# Reshaping a nanobody against RcsB

The target was truncated RcsB from Enterobacteriaceae: MNNMNVIIADDHPIVLFGIRKSLEQIEWVNVVGEFEDSTALINNLPKLDAHVLITDLSMPGDKYGDGITLIKYIKRHFPSLSIIVLTEPPRKSWRLNSLRKR

The starting nanobody, numbered sequentially rather than by an antibody scheme, was: EVQLVESGGGLVQAGGSLRLSCAASGFTSSLSVMTWYRQAPGKEREWVAAILSSGSTFYADSVKGRFTISRDNSKNTVYLQMNSLKPEDTAVYYCNVVRFYRGSPIDDYWGQGTQVTVSS

Backbone model:
């Protein structure tokens, strides 16, 4: 499989939309799931052929929580899944350069 | 200011090897995705390989098994080891970095490129 299968997770739908729109410009990346809470995320992970999780640290989820505790749980139970944690942008200005479809 | 500098390109015979480097300067935070692209004359730029800060790697089918991407996070440097080179690998190779922020993935940085020429 030559494409990177990505799951995105954040409890704010506008953030999920923005990330998905940006990732759609990258032809070698597939968004295979989007989740707003950690329970839905964890329950669906075994059903998805995902390589990467892009996630915020803070989101709801009764069973699995969030933050570092959630990350440690995912690493233990899904050790081949790479995790990228969303960060706040720098306070200085920033720009989107094109990762346009080729 | 962020700069990416590619190096290690050159002329090599088919079947040969080259190692490209991309050094990132102007910031010291970890990079989320470092990527190699290439563009041959008259063709669209195409993706070659990617590496995450975790060390996970991804390859285009055309280079899988021949190219190896690696990184040194302490130096903010990515490498591309290119083995079993073919004339169709002839291109300008570009380093690219993307960081992910809430709202949009914004820090999309490109280098000037390094020429790789593979003669038959």
């Amino acid at each position: 499989m030559n494409n990177m299968n990505v799951i995105i997770a954040d409890d704010h739908p506008i953030v999920l939309f923005g990330i998905r729109k940006s990732l759609e410009q990258i032809e070698w990346v597939n968004v295979v799931g989007e989740f707003e809470d950690s329970t839905a995320l964890i329950n669906n992970l075994p059903k998805l052929d995902a390589h990467v999780l892009i996630t915020d640290l803070s989101m709801p989820g009764d069973k699995y929580g969030d933050g570092i505790t959630l990350i440690k749980y995912i690493k233990r139970h899904f050790p081949s899944l790479s995790i990228i944690v969303l960060t706040e942008p720098p306070r200085k200005s920033w720009r989107l350069n094109s990762l346009r479809k080729r | 200011e962020v700069q990416l500098v590619e190096s290690g390109g050159g002329l090599v015979q088919a079947g040969g090897s080259l190692r490209l480097s991309c050094a990132a300067s102007g910031f010291t935070s970890s990079l989320s995705v470092m990527t190699w692209y290439r563009q041959a004359p008259g063709k669209e730029r195409e993706w070659v390989a990617a590496i995450l800060s975790s060390g996970s790697t991804f390859y285009a089918d055309s280079v899988k098994g021949r190219f190896t991407i690696s990184r040194d996070n302490s130096k903010n440097t990515v490498y591309l080891q290119m083995n079993s080179l073919k004339p169709e690998d002839t291109a300008v190779y570009y380093c690219n970095v993307v960081r992910f922020y809430r709202g949009s993935p914004i820090d999309d940085y490109w280098g000037q490129g390094t020429q790789v020429t593979v003669s038959s």

Every structure and binding outcome described here is a computational prediction, not a measurement.

## Aromatic residues in CDR2 and CDR3

The first mutant changed the binder's phenylalanine 58 to tyrosine and tyrosine 101 to glutamine. Phe58 had rested against the target's Met4 and His51, and Tyr101 against its Glu88, Pro89 and Pro90. Predicted affinity fell sharply, and no reliable pose emerged. Rings stack well on prolines, which glutamine may have failed to mimic, though either substitution could have been responsible.

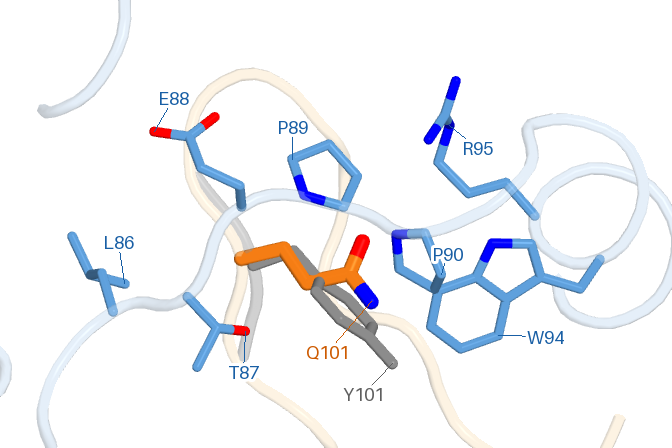
Tyrosine 101 to glutamine near the target's Glu88, Pro89 and Pro90, with the old side chain gray, the new one orange and target residues blue. Dashes in these pictures mark polar contacts in a single prediction; the text follows the consensus of the predictions, so the two can differ.

Next came valine 33 to threonine and phenylalanine 100 to tyrosine. Val33 had grazed the target's Trp28 and Ile84, while Phe100 sat among its Leu23, Ile54 and Ile84 and hydrogen-bonded through the backbone to its Thr87. The result was a large loss in computed affinity. The complex could not be modelled with confidence, perhaps because both substitutions brought hydroxyls into greasy surroundings.

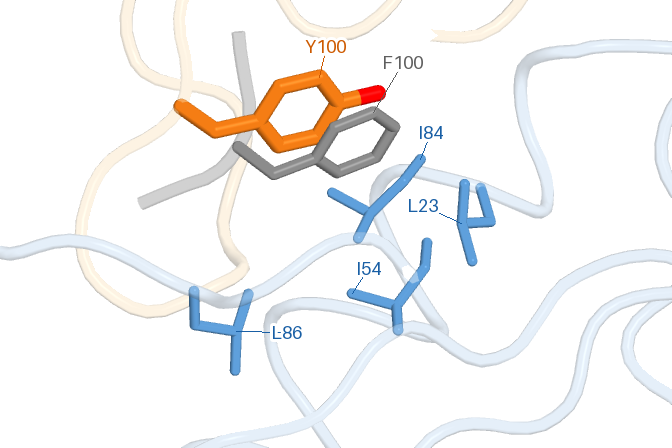
Phenylalanine 100 to tyrosine, overlaid on the earlier pose, among the target's Leu23, Ile54 and Ile84.

Phenylalanine 58 to isoleucine was paired with proline 105 to isoleucine, altering the ring on the target's Met4 and His51 and a residue that brushed its Gly18 and Ser22. This mutant was modelled as a far weaker binder. Without a dependable pose, the cause remained unclear.

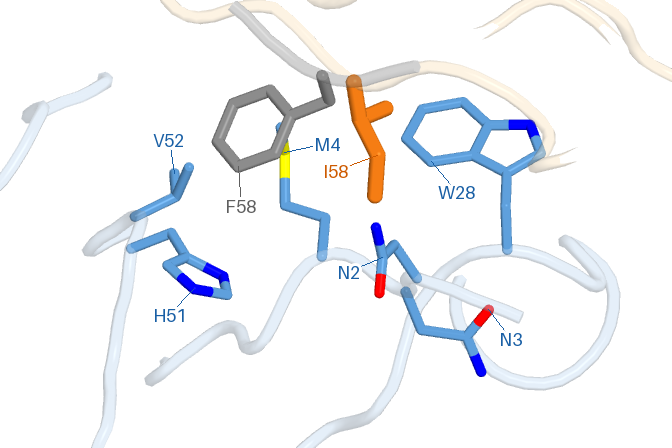
Phenylalanine 58 to isoleucine beside the target's Met4 and His51.

Another mutant combined phenylalanine 58 to leucine, at that same patch, with serine 32 to threonine, at the edge of the target's Ile84. The predicted interaction weakened, and its geometry was again uncertain. Leucine kept the hydrophobic character but may have lacked the ring's broad, flat face.

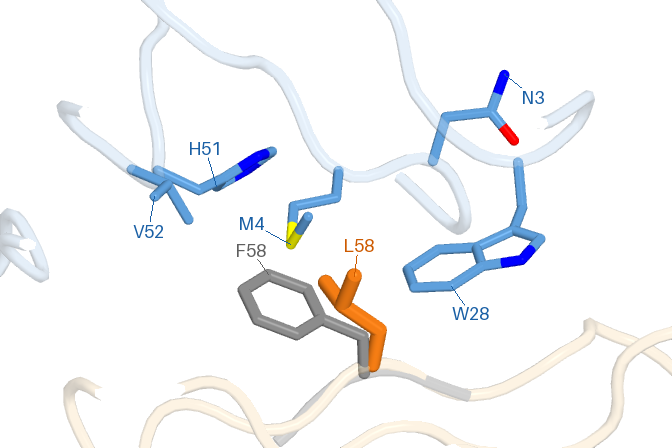
Phenylalanine 58 to leucine, overlaid on the earlier pose, near the target's Met4 and His51.

## Around the target's Ser82 and the CDR3 loop

Serine 54 to asparagine came with proline 105 to glycine. Ser54 had hydrogen-bonded to the target's Ser82, and Pro105 had skimmed its Gly18 and Ser22. In predicted binding, this was an improvement, and it became the running best. Asn54 reached the backbone of the target's Ser80, while Gly105 lay lightly against its Ile19 and Ser22. The longer polar side chain or a more flexible loop could have helped.

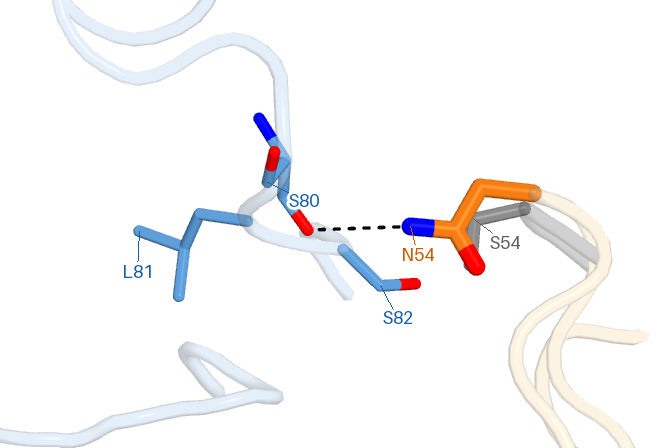
Serine 54 to asparagine, with the old binder overlaid on the new pose, by the target's Ser80 and Ser82.

Serine 29 to phenylalanine changed a residue with no lasting target contact, and tyrosine 101 to phenylalanine changed the ring on the target's Glu88, Pro89 and Pro90. Predicted affinity held roughly steady, so neither was kept. Phe29 found no partner, and Phe101 still covered both prolines, suggesting that the hydroxyl was dispensable.

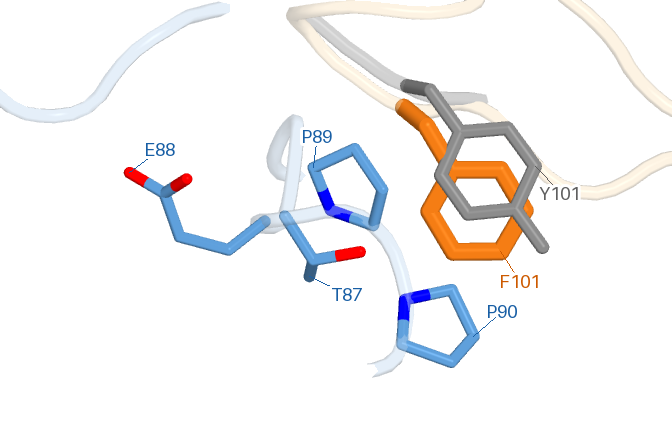
Tyrosine 101 to phenylalanine beside the target's Pro89 and Pro90.

Leucine 52 to phenylalanine was tried with glycine 105 to glutamate. Leu52 had nestled against the target's Met4 and Val52, with Gly105 just touching its Ile19 and Ser22. Computed affinity suffered a large loss, and no trustworthy pose appeared. The ring may have been too bulky, or the charge unwelcome beside the target's helix.

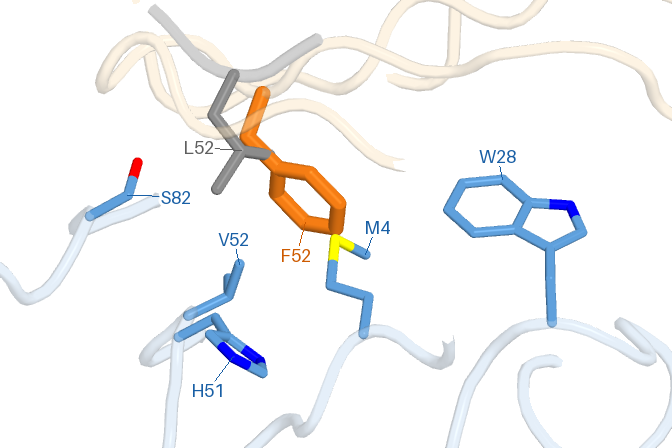
Leucine 52 to phenylalanine, overlaid on the earlier pose, near the target's Met4 and Val52.

Serine 53 to proline and serine 56 to arginine followed. Ser53 had only brushed the target's Ser82, and Ser56 by now had no stable contact. The mutant was modelled as a stronger binder and became the running best. In a shifted pose, Pro53 pressed on the target's Ser82, and Arg56 lay against and hydrogen-bonded to its His51. The binder's Asn54 gained a backbone hydrogen bond to that same serine. A closer CDR2 fit apparently outweighed the binder's Arg102 losing the target's Asp10, His12 and Val15.

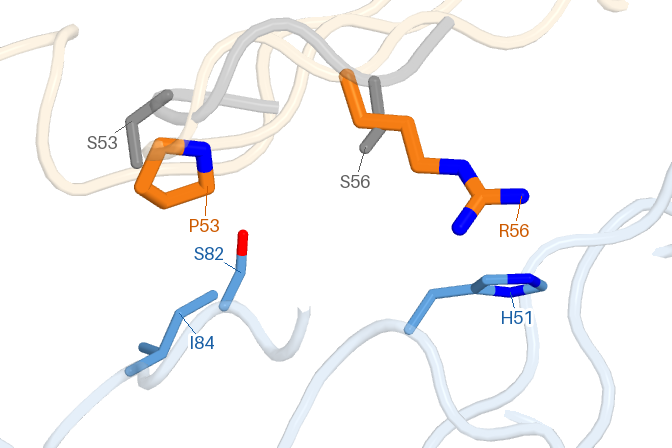
Serine 53 to proline and serine 56 to arginine by the target's His51, Ser82 and Ile84.

## The target's N-terminus and the margins of CDR3

Phenylalanine 58 to valine was combined with tyrosine 109 to leucine. Phe58 now spanned the target's Asn2, Asn3, Met4 and His51, whereas Tyr109 had no regular partner. The predicted interaction weakened greatly. The pose moved, Val58 barely reached the target's Asn2, and Leu109 stayed off the interface, making the lost ring the likelier cause.

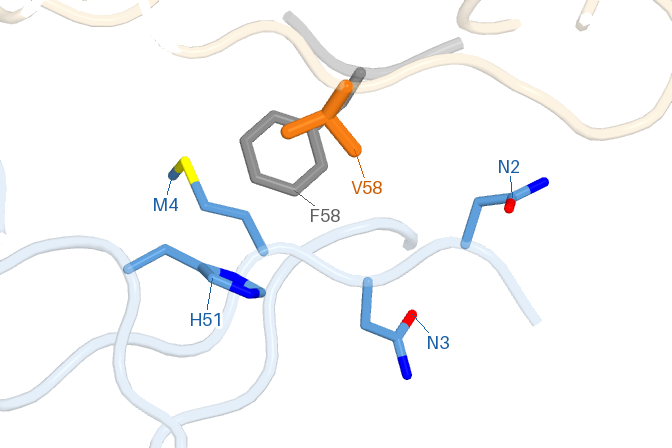
Phenylalanine 58 to valine near the target's Asn2, Asn3, Met4 and His51.

Tyrosine 59 to glutamine and aspartate 107 to tyrosine replaced residues that had grazed the target's Asn2 and Asn97, respectively. For predicted binding, this was neither a clear gain nor a clear loss, and the running best stood. Gln59 made no steady contact, and Tyr107 leaned on the target's Ser98, perhaps too peripherally to matter.

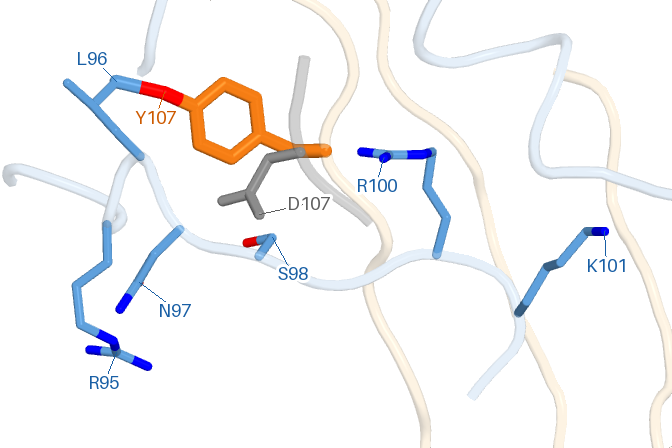
Aspartate 107 to tyrosine near the target's Asn97 and Ser98.

The next mutant carried arginine 56 to proline, phenylalanine 58 to tyrosine, serine 104 to arginine and aspartate 107 to serine. Arg56 and Phe58 had shared the target's His51, Ser104 had met its Val15, and Asp107 had skimmed its Asn97. Predicted affinity dropped steeply. Tyr58 hydrogen-bonded to the target's His51 but covered neither Asn2 nor Asn3, Pro56 let go of the histidine, and Arg104 and Ser107 contributed little contact. The binder's Asn54 also lost its backbone bond, so disruption of CDR2 was a plausible cause.

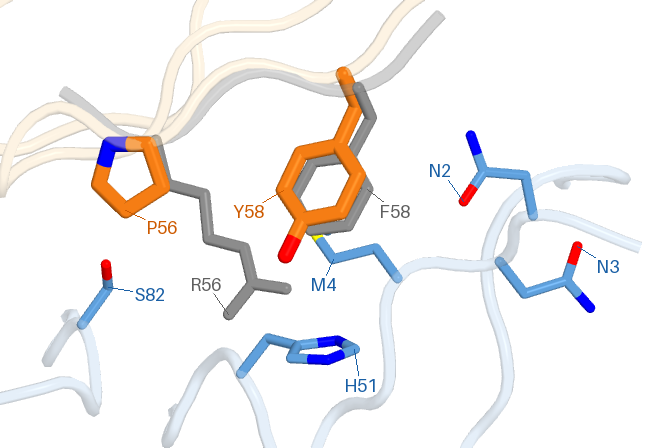
Phenylalanine 58 to tyrosine and arginine 56 to proline around the target's Met4, His51 and Ser82.

Proline 53 to glycine removed a ring resting on the target's Ser82, and aspartate 107 to isoleucine altered the faint contact with its Asn97. Computed affinity showed essentially no change, and neither was kept. Gly53 scarcely touched the target, and Ile107 had no steady partner. The binder's Asn54 lost its bonds to the target's Ser82, while Arg102 traded the target's Glu88 for Asp10, His12 and Val15, possibly in compensation.

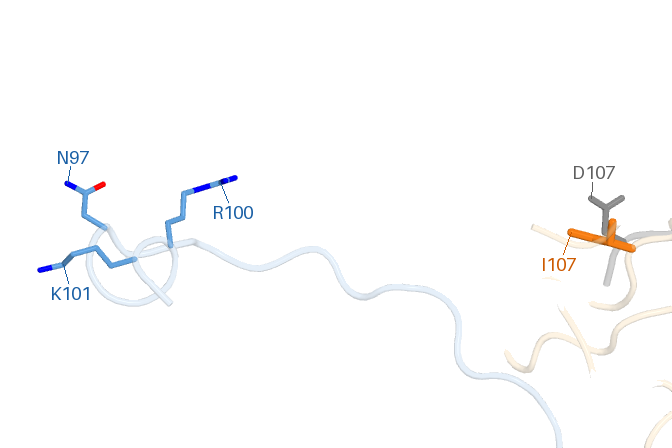
Aspartate 107 to isoleucine near the target's Asn97, Arg100 and Lys101.

## The hydrophobic face and its rim

Valine 98 to methionine was paired with isoleucine 106 to leucine. Val98 had made no consistent contact, and Ile106 had rested on the target's Ser22. This mutant was predicted to bind more tightly and became the running best. As the pose adjusted, Met98 reached the target's Trp28 and Leu106 added its Leu23. Both plausibly buried more nonpolar surface.

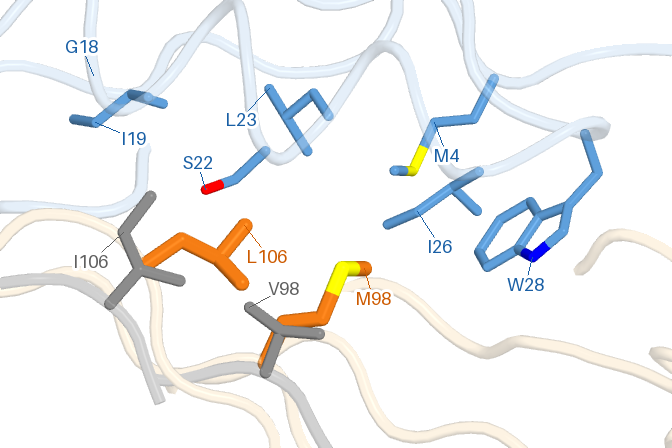
Isoleucine 106 to leucine and valine 98 to methionine near the target's Ser22, Leu23 and Trp28.

Then came proline 53 to phenylalanine, asparagine 54 to threonine, tyrosine 101 to threonine and arginine 102 to histidine. On the target, Pro53 had touched Ser82 and Ile84, Asn54 had bonded to Ser80 and Ser82, Tyr101 had covered Thr87 and Pro89, and Arg102 had formed salt bridges with Asp56 and Glu88. The modelled interaction weakened. Phe53 lost contact, Thr54 retained only the target's Ser82, and Thr101 met its Glu88 and Pro89. His102 hydrogen-bonded to the target's Asp56 but formed neither salt bridge, a likely cost among several.

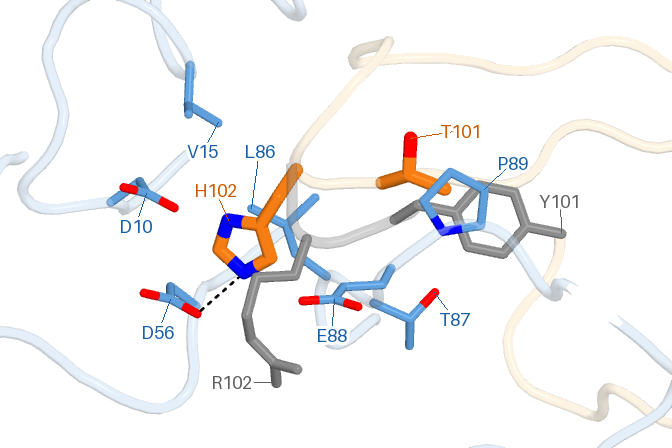
Arginine 102 to histidine and tyrosine 101 to threonine by the target's Asp56, Glu88 and Pro89.

Another mutant brought together leucine 31 to threonine, valine 33 to isoleucine, serine 104 to leucine and aspartate 108 to glutamine. Leu31 had grazed the target's Ile84, Val33 had sat on its Met4, and the other two lacked steady partners. Predicted binding improved on the running best, and all four were carried forward. Ile33 bridged the target's Met4 and Ile84, and Leu104 settled against its Pro89 and Arg95. These larger hydrophobic side chains seemed the likeliest contributors, since Thr31 and Gln108 made only glancing contacts.

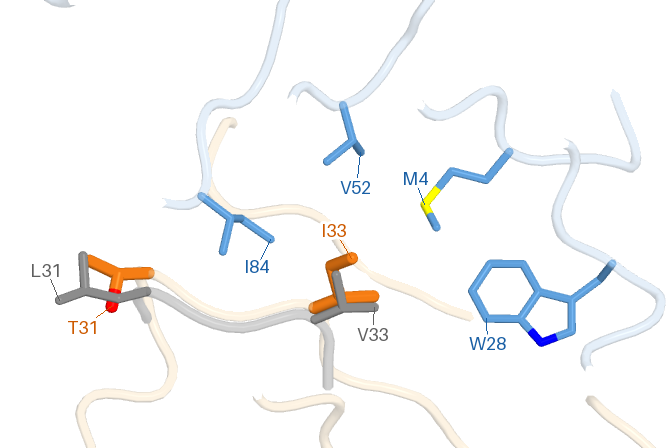
Valine 33 to isoleucine and leucine 31 to threonine near the target's Met4 and Ile84.

Asparagine 54 to leucine, phenylalanine 58 to asparagine, tyrosine 59 to threonine and leucine 106 to phenylalanine came next. On the target, Asn54 had bonded to Ser80 and Ser82, Phe58 had covered Asn3, Met4 and His51, and Leu106 had lain on Ser22 and Leu23; Tyr59 had no stable partner. Predicted affinity went down, and the running best stayed. Phe106 added the target's Ile26 and Thr59 remained unengaged, but Leu54 kept only a backbone hydrogen bond and Asn58 barely touched the target. The CDR2 losses probably dominated.

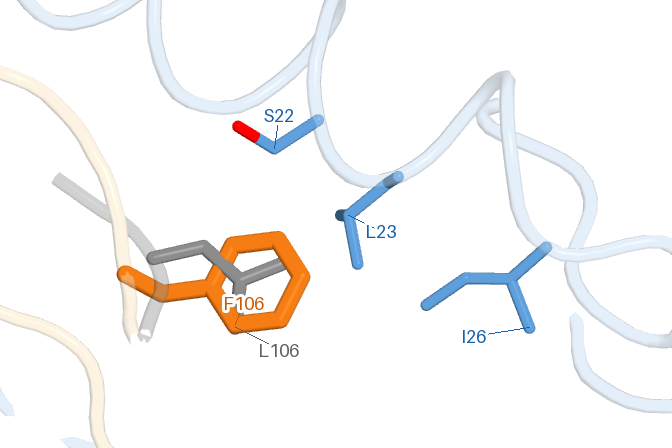
Leucine 106 to phenylalanine beside the target's Ser22, Leu23 and Ile26.

Threonine 35 to serine and arginine 99 to alanine trimmed residues that had brushed the target's Trp28 and Thr87, respectively. Computed affinity was about the same, so neither was adopted. Ser35 kept its light touch and Ala99 had no steady contact, suggesting that the original side chains had added little.

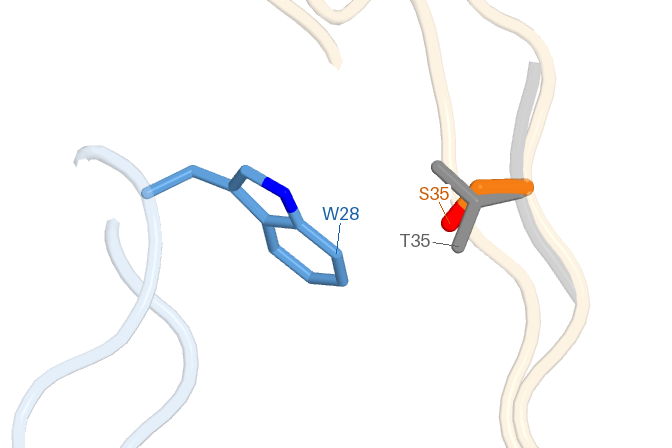
Threonine 35 to serine beside the target's Trp28.

## What RcsB asks of a binder

The best design overall had a confidently modelled interface and was predicted to bind far better than the start: EVQLVESGGGLVQAGGSLRLSCAASGFTSSTSIMTWYRQAPGKEREWVAAILPNGRTFYADSVKGRFTISRDNSKNTVYLQMNSLKPEDTAVYYCNVMRFYRGLGLDQYWGQGTQVTVSS

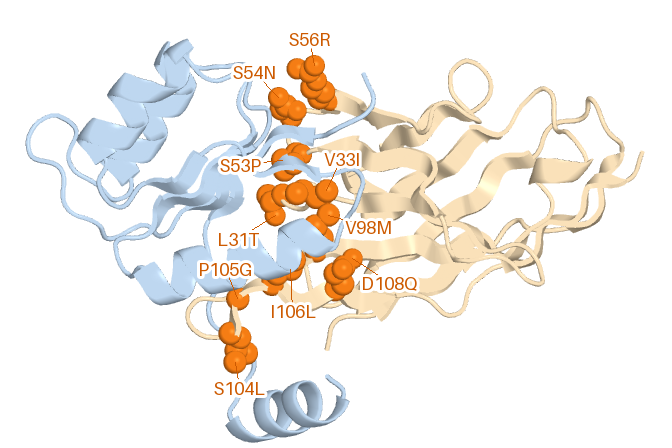
The final complex, with the target pale blue, the binder pale orange and side chains that differ from the start as orange spheres.

The predictions favored a hydrophobic core. The binder's Phe100 sat among the target's Ile19, Leu23, Ile54 and Ile84, with its backbone bonded to Thr87. The binder's Tyr37, Trp47, Ala50 and Met98 surrounded the target's Trp28, while aliphatic side chains at binder positions 33, 52, 104 and 106 extended the packing.

At the rim, they favored Asn54 for the target's Ser80 and Ser82, Arg56 for its His51, positively charged Arg102 for its Asp56 and Glu88, and an aromatic ring at binder position 101 for its prolines.

Above all, the predictions argued against replacing the binder's Phe58, since every mutant that did so fared worse. They also discouraged hydroxyls at binder positions 33 and 100, a ring at 52, and isoleucine or glutamate at 105. Substitutions always came in groups, so each of these preferences remains an inference.